The target is holo-[acyl-carrier-protein] synthase from Gammaproteobacteria.

Target sequence: MAIWGLGTDIVEVARIEQSLARGNSLVKRVLTPKEQEEMTASVDEAAFLAKRFAAKEACSKAFGRGISAGLSFQHMQVVHNEYGKPEWHFTETAAQWVKEQGISGSHLSISDEKHYAVATVILETD

Starting nanobody, numbered sequentially along the chain: QVQLVESGGGLVQAGGSLRLSCAASGFTIRLFGMYWYRQAPGKEREWVAAIVSSVGITEYADSVKGRFTISRDNAKNTVYLQMNSLKPEDTAVYYCYVDLGGAYWGQGTQVTVSA

A model of the two together, with the target as the first chain:
């Protein structure tokens, strides 16, 4: 097992609050429809979105090619295992890259506190 | 070449059970979302169940929750759909699907549930 890519990102929750006050364009761009449902059920929508935005930014950095190379935030859905551990569900361009590059594993860790969310992503290969 | 081959369909009485298999080749299923869809005569193809992520998180359409179970065997590169308490409305061609940047579908397997 070897590390293929690594990414980290930190997001200020106040920035997300400001974006939400202006409308839902960031929500629609970043969250899949399923994640939008989850945000609606969450206790703190700004914190929820900040964590997902940080996670997907970190994932795009781990791929090393960024959103502008055909990768969309919609292609990187965050899901949770039975213990609540966040994991990736890749679709479209992200799924294509995982297959093409021989990525054999993915990892996601998200942490937050009142003012910030931070995420780290590791993509591994055999 | 990516290929999905479904099997296990057949005729069964209402209340019965069937297990469908989808054997995959040309890619390793472990990291990808694998899906079952079905299409009844004269109707649009509809999603039934999904198993996603390396840890096997499962999701189901409301119409099959509690009756159907999706699972996989990574060593055999195969996804399963266990269908219990079958109803005539479950009659359809069942398709296996994967998103690898392009859509890949199996040929389908017929499930017929008689009253």
């Amino acid at each position: 097992m070897a590390i293929w890519g690594l990414g980290t990102d930190i997001v200020e929750v106040a920035r997300i609050e400001q974006s939400l006050a202006r409308g839902n364009s960031l929500v629609k761009r970043v969250l899949t429809p399923k994640e939008q449902e989850e945000m609606t059920a969450s206790v703190d929508e700004a914190a929820f979105l900040a964590k997902r935005f940080a996670a997907k930014e970190a994932c795009s950095k781990a791929f090393g090619r960024g959103i502008s190379a055909g990768l969309s935030f919609q292609h990187m859905q965050v899901v949770h295992n039975e213990y609540g551990k966040p994991e990736w569900h890749f679709t479209e361009t992200a799924a294509q890259w995982v297959k093409e590059q021989g990525i054999s594993g993915s990892h996601l860790s998200i942490s937050d506190e009142k003012h910030y969310a931070v995420a780290t992503v590791i993509l591994e290969t055999d | 070449q990516v290929q999905l081959v479904e099997s296990g369909g057949g005729l069964v009485q209402a209340g019965g059970s069937l297990r469908l298999s989808c054997a995959a080749s040309g890619f390793t299923i472990r990291l990808f979302g694998m899906y079952w869809y079905r299409q009844a005569p004269g109707k649009e193809r509809e999603w039934v169940a999904a198993i996603v992520s390396s840890v096997g998180i499962t999701e189901y359409a409301d119409s099959v929750k509690g009756r159907f179970t999706i699972s996989r065997d990574n060593a055999k590169n195969t996804v399963y759909l266990q269908m219990n308490s079958l109803k005539p409305e479950d009659t359809a061609v069942y398709y296996c699907y994967v998103d690898l940047g392009g859509a890949y579908w199996g040929q389908g397997t017929q499930v017929t549930v008689s009253a």

All structures and binding outcomes here are computed predictions, and none has been measured.

## Candidate 1

In our computational screen, combining p.Phe27Trp, p.Ser53Asn and p.Gly101His is predicted to weaken binding. These binder positions only graze the target: Phe27 at Lys99, Ser53 at Val79, Glu87 and Trp88, and Gly101 at Glu92, Ala95 and Gln96. Each swap adds bulk, so crowding is plausible, but no reliable pose emerges to confirm it.

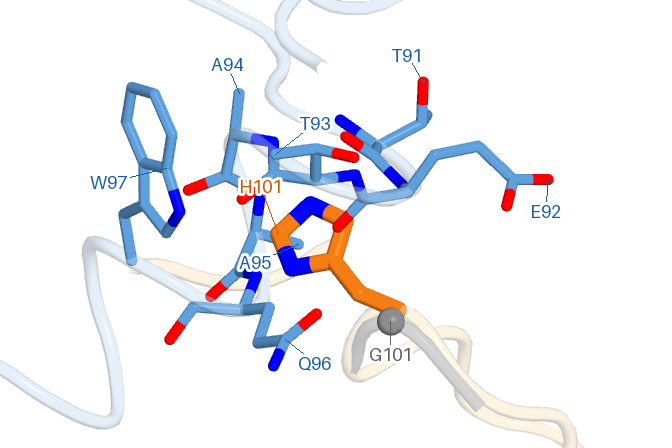
Here p.Gly101His is overlaid on the earlier pose near target Glu92, Ala95 and Gln96, with the old side chain gray, the new orange and the target blue. Only one of the repeated predictions is pictured each time, with dashes for its possible hydrogen bonds; the text follows the consensus of the predictions, so the two can differ.

## Candidate 2

If the binder undergoes p.Gly33Val, p.Ser53Thr and p.Ser54Ala, its complex is expected to form less readily. Binder Gly33 skims target His89, and both serines lie near target Glu87. Valine may need more room than glycine leaves, and alanine lacks a hydroxyl, but the placement is too uncertain to assign blame.

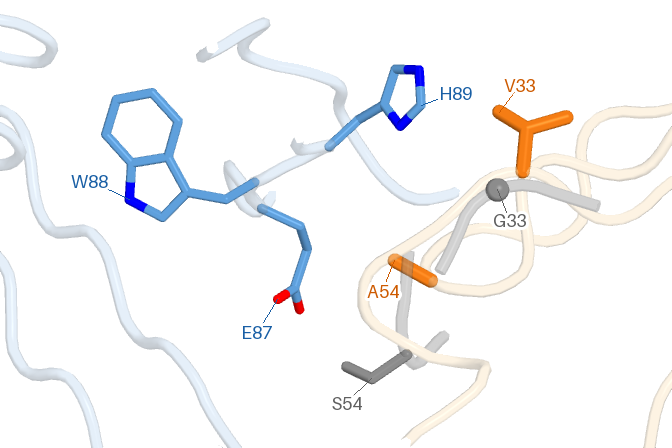
The swaps p.Gly33Val and p.Ser54Ala appear beside target Glu87, Trp88 and His89.

## Candidate 3

The predicted outcome of p.Leu31Asp, p.Tyr35Phe and p.Ser53Arg is a loss of binding. Binder Leu31 rests on target strand residues Ser104 and Gly105, where a carboxylate could be costly to bury. Phenylalanine cannot make binder Tyr35's hydrogen bond to target His89. Either could matter, as could the long arginine, but the candidate docks ambiguously.

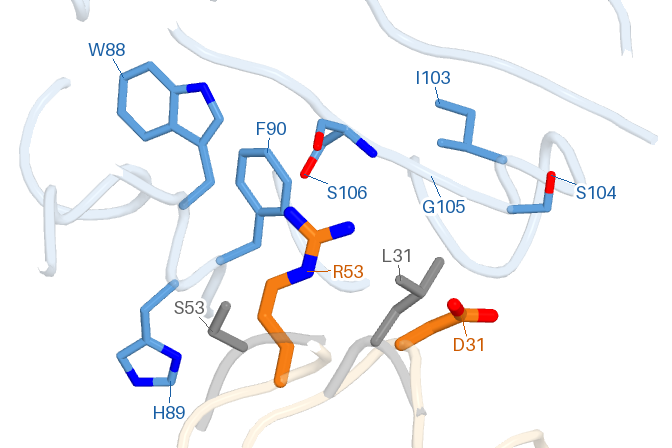
The swaps p.Ser53Arg and p.Leu31Asp are overlaid on the earlier pose near target Trp88, Ser104 and Gly105.

## Candidate 4

Against the incumbent, still the starting design, p.Val52Ile likely wins on predicted binding. In CDR2, valine packs against target His89; isoleucine keeps that contact and also reaches target Val79. One extra carbon seems to fill a nonpolar gap between strand residues, outweighing binder Ile57's lost packing on target His80 and Asn81. The swap is carried forward.

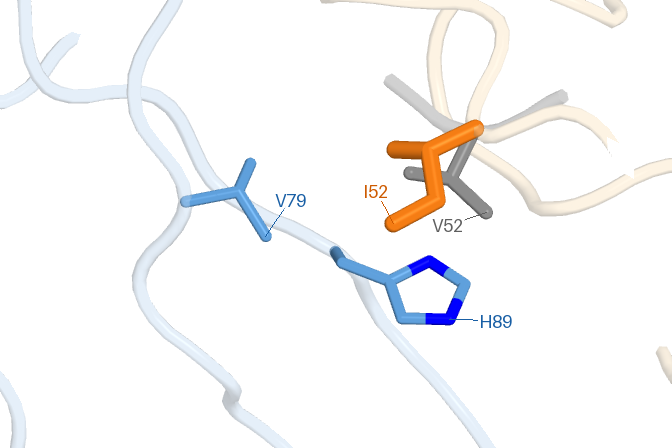
The swap p.Val52Ile is shown with target Val79 and His89.

## Candidate 5

The model says p.Leu31Asp, p.Asp99Phe and p.Leu100Val together greatly weaken the interface. In the incumbent, binder Leu31 touches target Val98, Ile103, Ser104 and Gly105, a fairly greasy setting for aspartate. In CDR3, Asp99 hydrogen-bonds to target Glu92's backbone and Leu100 leans on target Lys99. All three interactions are at risk, though no dependable pose shows which suffers.

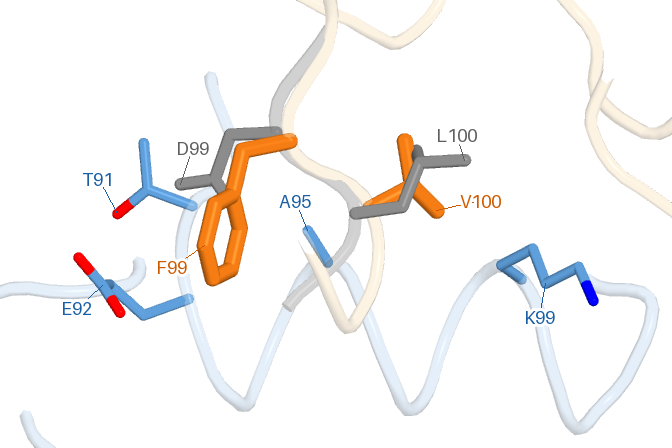
The swaps p.Asp99Phe and p.Leu100Val are overlaid on the earlier pose near target Glu92, Ala95 and Lys99.

## Candidate 6

The takeaway for p.Tyr35Asn, p.Ser54Glu and p.Gly101Leu is that predicted binding deteriorates sharply. Binder Tyr35 now only brushes target His89, while binder Ser54 hydrogen-bonds to target Trp88's backbone. Glutamate could forfeit that bond and repel target Glu87, and leucine could crowd target Glu92. Without a settled pose, these remain guesses.

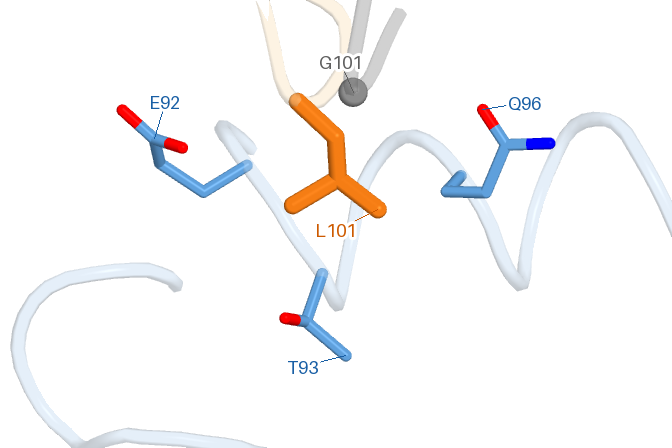
The swap p.Gly101Leu is shown near target Glu92, Thr93 and Gln96.

## Candidate 7

In the screen, p.Ile52Leu is predicted to weaken binding. Leucine holds target His89 but loses target Val79, and binder Ile57's renewed contact with target His80 does not compensate. Since valine also misses Val79, the site probably needs both isoleucine's length and its branching pattern.

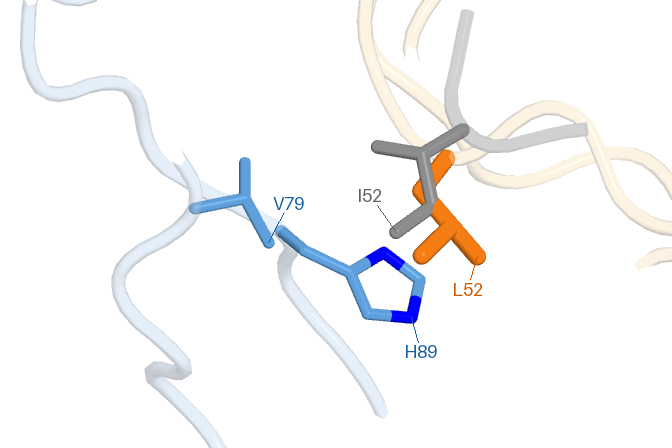
The swap p.Ile52Leu is shown with target Val79 and His89.

## Candidate 8

With p.Arg30Ser, p.Phe32Met and p.Ser53Val, the complex is expected to form much more readily. Binder Ser30 keeps arginine's hydrogen bond to target Ser104's backbone, and binder Met32 covers target helix residues Ala95 and Val98, as phenylalanine does. Binder position 53 has no stable contact either way.

The differences lie next door. Binder Thr28 now packs on target Ser104, while binder Leu31 leaves it to pack on target Phe90 and form a backbone-to-backbone hydrogen bond there. Slimmer side chains may let CDR1 settle against the strand, but no single swap can take credit. All three join Ile52 in the incumbent.

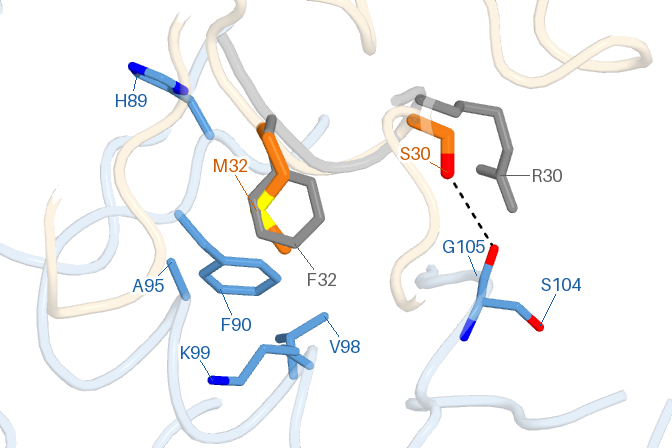
The swaps p.Phe32Met and p.Arg30Ser are shown with target Phe90, Ala95, Val98 and Ser104.

## Candidate 9

The computed outcome of p.Leu100Tyr is a large loss of binding. Tyrosine keeps leucine's contact with target Lys99 and adds target Val98, but binder Val2 and Phe27 both lose Lys99. Binder Leu31 gains target Ile103 and Ser104 while giving up its backbone bond to Phe90. The ring appears to disturb its neighbors' fit.

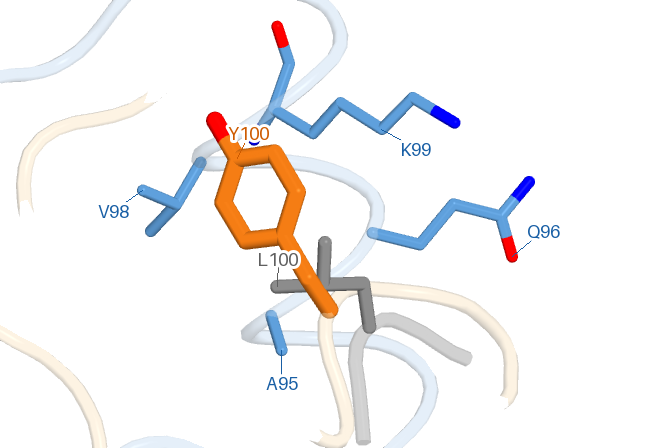
The swap p.Leu100Tyr is shown with target Ala95, Val98 and Lys99.

## Candidate 10

Against the incumbent, the combination of p.Gly33Leu, p.Ile57Leu and p.Tyr104Arg likely loses heavily on predicted binding. Binder Gly33 and Ile57 make only glancing contact with target His89 and His80, respectively. Binder Tyr104 hydrogen-bonds to target Lys99, which arginine could repel. Crowding at binder position 33 is also possible; the pose is unresolved.

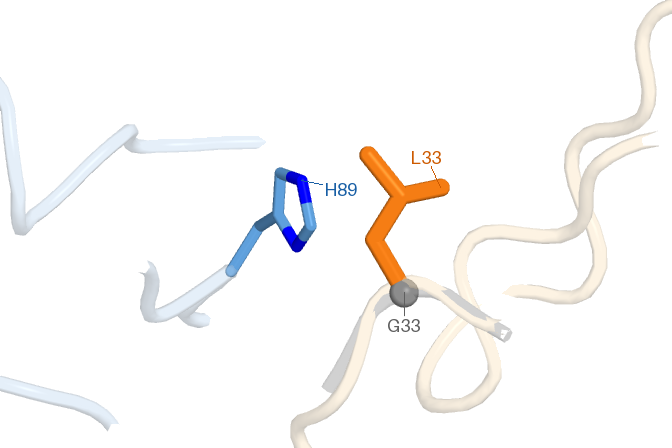
The swap p.Gly33Leu is overlaid on the earlier pose beside target His89.

## Candidate 11

The model says p.Phe27Ile, p.Met32Thr and p.Leu100Pro weaken the interface severely. All three original residues pack on the target helix, Phe27 and Leu100 at its Lys99, and Met32 at its Ala95 and Val98. Smaller replacements may fall short, and proline constrains the backbone, though no trustworthy pose is found.

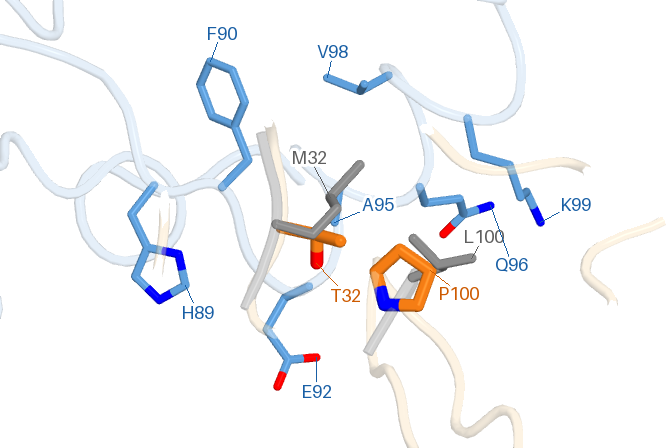
The swaps p.Leu100Pro and p.Met32Thr are overlaid on the earlier pose near target Ala95, Val98 and Lys99.

## Candidate 12

For p.Leu100Arg, the takeaway is a steep fall in predicted binding, with no convincing pose. Leucine can lie along the hydrocarbon stem of target Lys99, whereas arginine brings extra length and a like charge. Taken with tyrosine, this suggests a preference for a compact, nonpolar side chain.

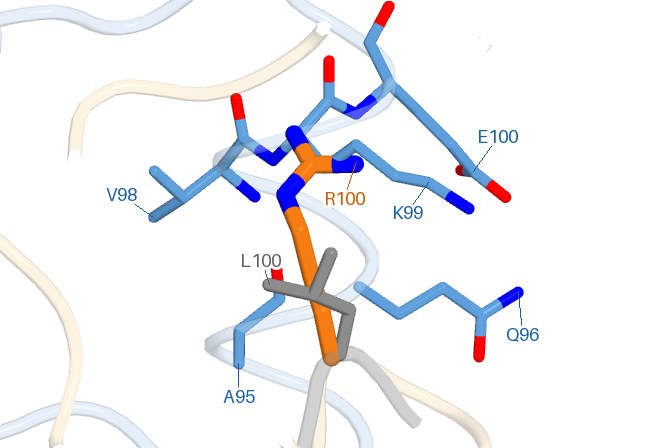
The swap p.Leu100Arg is overlaid on the earlier pose near target Gln96, Lys99 and Glu100.

## Candidate 13

Our screen predicts that p.Tyr104Asn weakens binding. Tyrosine's hydrogen bond to target Lys99 disappears, and asparagine finds no lasting partner, presumably because it is too short. Binder Asp99 also loses its bond to target Glu92's backbone, so the tyrosine may help position CDR3.

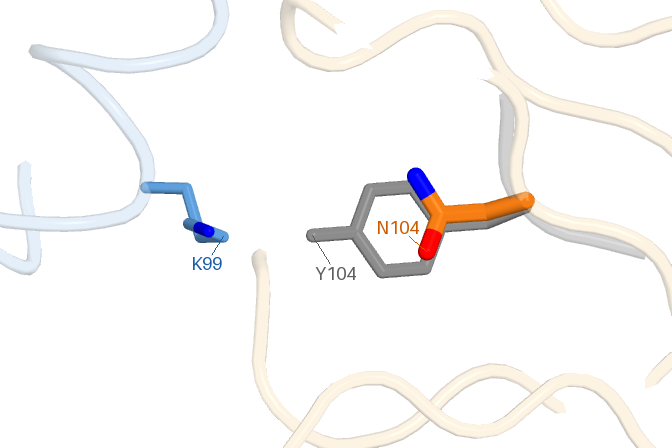
The swap p.Tyr104Asn is shown with target Lys99.

## Candidate 14

If the binder takes p.Ile52Phe, p.Asp99Lys and p.Leu100Asp, the complex is expected to form far less readily. The charges look attractive on paper, with lysine near target Glu92 and aspartate near target Lys99. But they replace a hydrogen-bond acceptor and a packing residue, while phenylalanine may overfill the space at target Val79 and His89. No clear pose separates these effects.

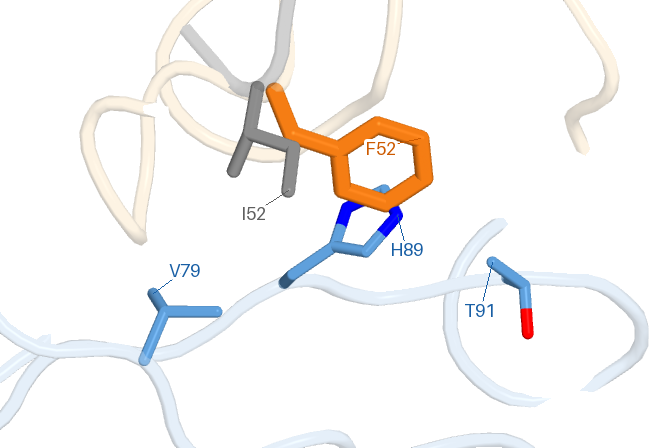
The swap p.Ile52Phe is overlaid on the earlier pose near target Val79, His89 and Thr91.

## Candidate 15

The predicted result of p.Ser30Arg, p.Leu31Phe and p.Leu100Tyr is a major loss of binding. Binder Arg30 still bonds to target Ser104. Binder Phe31 keeps leucine's contacts and adds target Val98, Ile103 and Ser104, while binder Tyr100 adds target Ala95 and a bond to Lys99's backbone. Yet binder Phe27, Thr28 and Met32 lose target Lys99, Ser104 and Val98, respectively. Bulk again seems to displace neighbors, and the tyrosine is already costly alone.

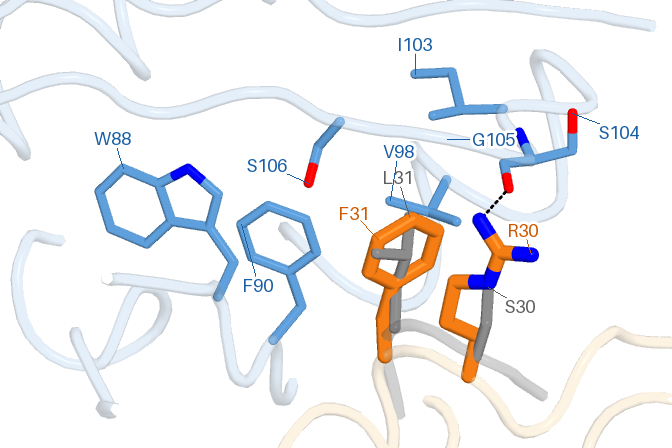
The swaps p.Leu31Phe and p.Ser30Arg are shown with target Phe90, Val98, Ile103 and Ser104.

## Candidate 16

Against the incumbent, the set p.Phe27Leu, p.Asp99Glu and p.Leu100Arg likely loses by a wide margin in predicted binding. Leucine removes a ring from target Lys99, and glutamate lengthens the side chain bonded to target Glu92. No firm pose emerges, but the arginine does similar damage alone, so the other swaps cannot be judged.

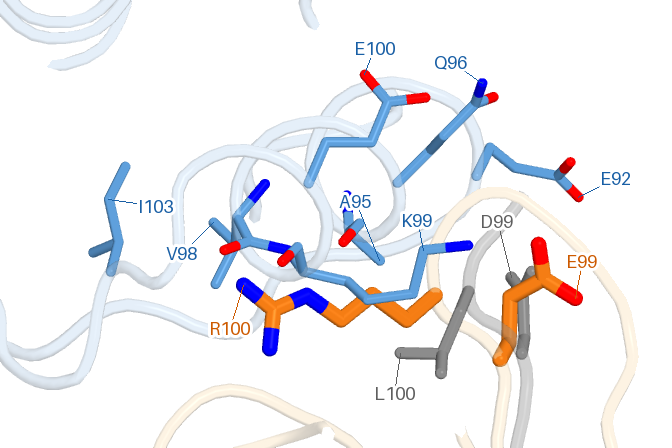
The swaps p.Asp99Glu and p.Leu100Arg are overlaid on the earlier pose near target Glu92 and Lys99.

## Candidate 17

The model says p.Leu31His weakens the interface substantially. Histidine keeps leucine's contacts with target Phe90, Gly105 and Ser106, adding packing on Trp88 and a hydrogen bond to Ser106. Only binder Asp99's bond to target Glu92 goes, which hardly explains the size of the drop. Burying a polar ring may be costly.

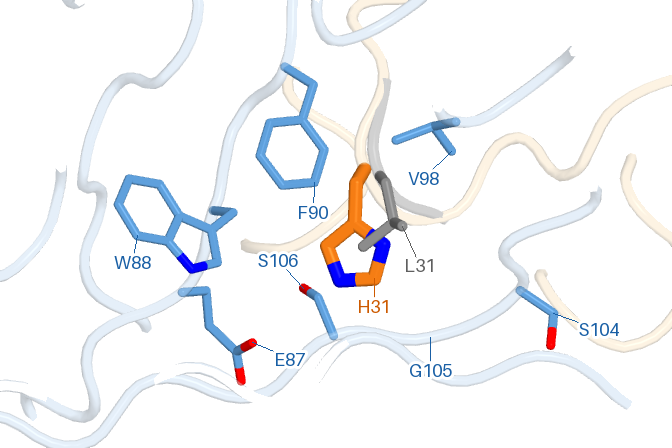
The swap p.Leu31His is shown with target Trp88, Phe90, Gly105 and Ser106.

## Candidate 18

The takeaway for p.Gly101Lys is that predicted binding deteriorates markedly. Glycine's backbone hydrogen bond to target Glu92 gives way to simple packing. Binder Leu100 gains target Ala95, but binder Asp99 and Tyr104 lose their bonds to target Glu92 and Lys99. Despite its complementary charge, lysine probably disrupts the close approach that glycine allows.

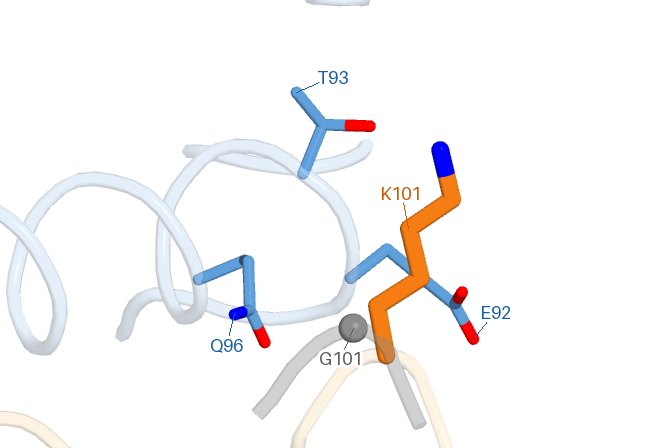
The swap p.Gly101Lys is shown with target Glu92, Thr93 and Gln96.

## What the predictions favor

The best design is candidate 8, carrying p.Arg30Ser, p.Phe32Met, p.Val52Ile and p.Ser53Val. Its interface is confidently modelled, and its predicted binding is far better than the starting nanobody's.

Final sequence: QVQLVESGGGLVQAGGSLRLSCAASGFTISLMGMYWYRQAPGKEREWVAAIIVSVGITEYADSVKGRFTISRDNAKNTVYLQMNSLKPEDTAVYYCYVDLGGAYWGQGTQVTVSA

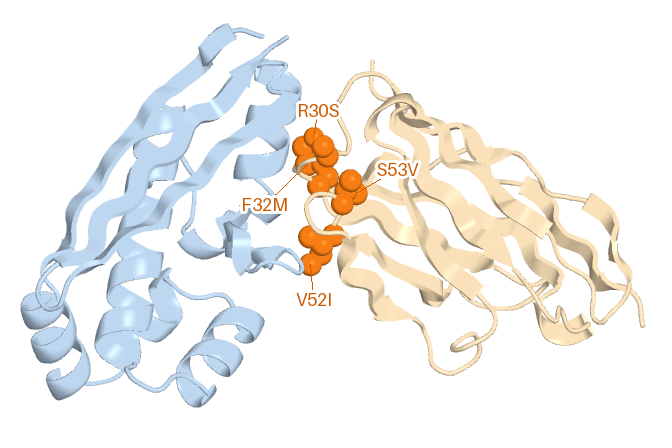
The final complex has the target in pale blue, the binder in pale orange and the changed side chains as orange spheres.

Along the target's strands, the predictions favor fitted aliphatic side chains and backbone hydrogen bonds. Binder Ile52 spans target Val79 and His89, and binder Leu31 packs on and bonds to target Phe90. Binder Ser30 and Ser54 bond to the backbones of target Ser104 and Trp88, with binder Val55 packing on target Val79, His80, Asn81 and Glu87.

On the target's helix, they favor nonpolar cover: binder Met32 on Ala95 and Val98, and binder Val2, Phe27 and Leu100 around Lys99, with binder Tyr104 long enough to hydrogen-bond to it. At target Glu92, they favor backbone bonds from binder Asp99, despite the like charge, and from an unencumbered Gly101.

They disfavor leucine at binder position 52, histidine at 31, tyrosine or arginine at 100, lysine at 101 and asparagine at 104. Above all, they argue against adding bulk or charge for a local contact at the expense of the surrounding packing and backbone hydrogen bonds.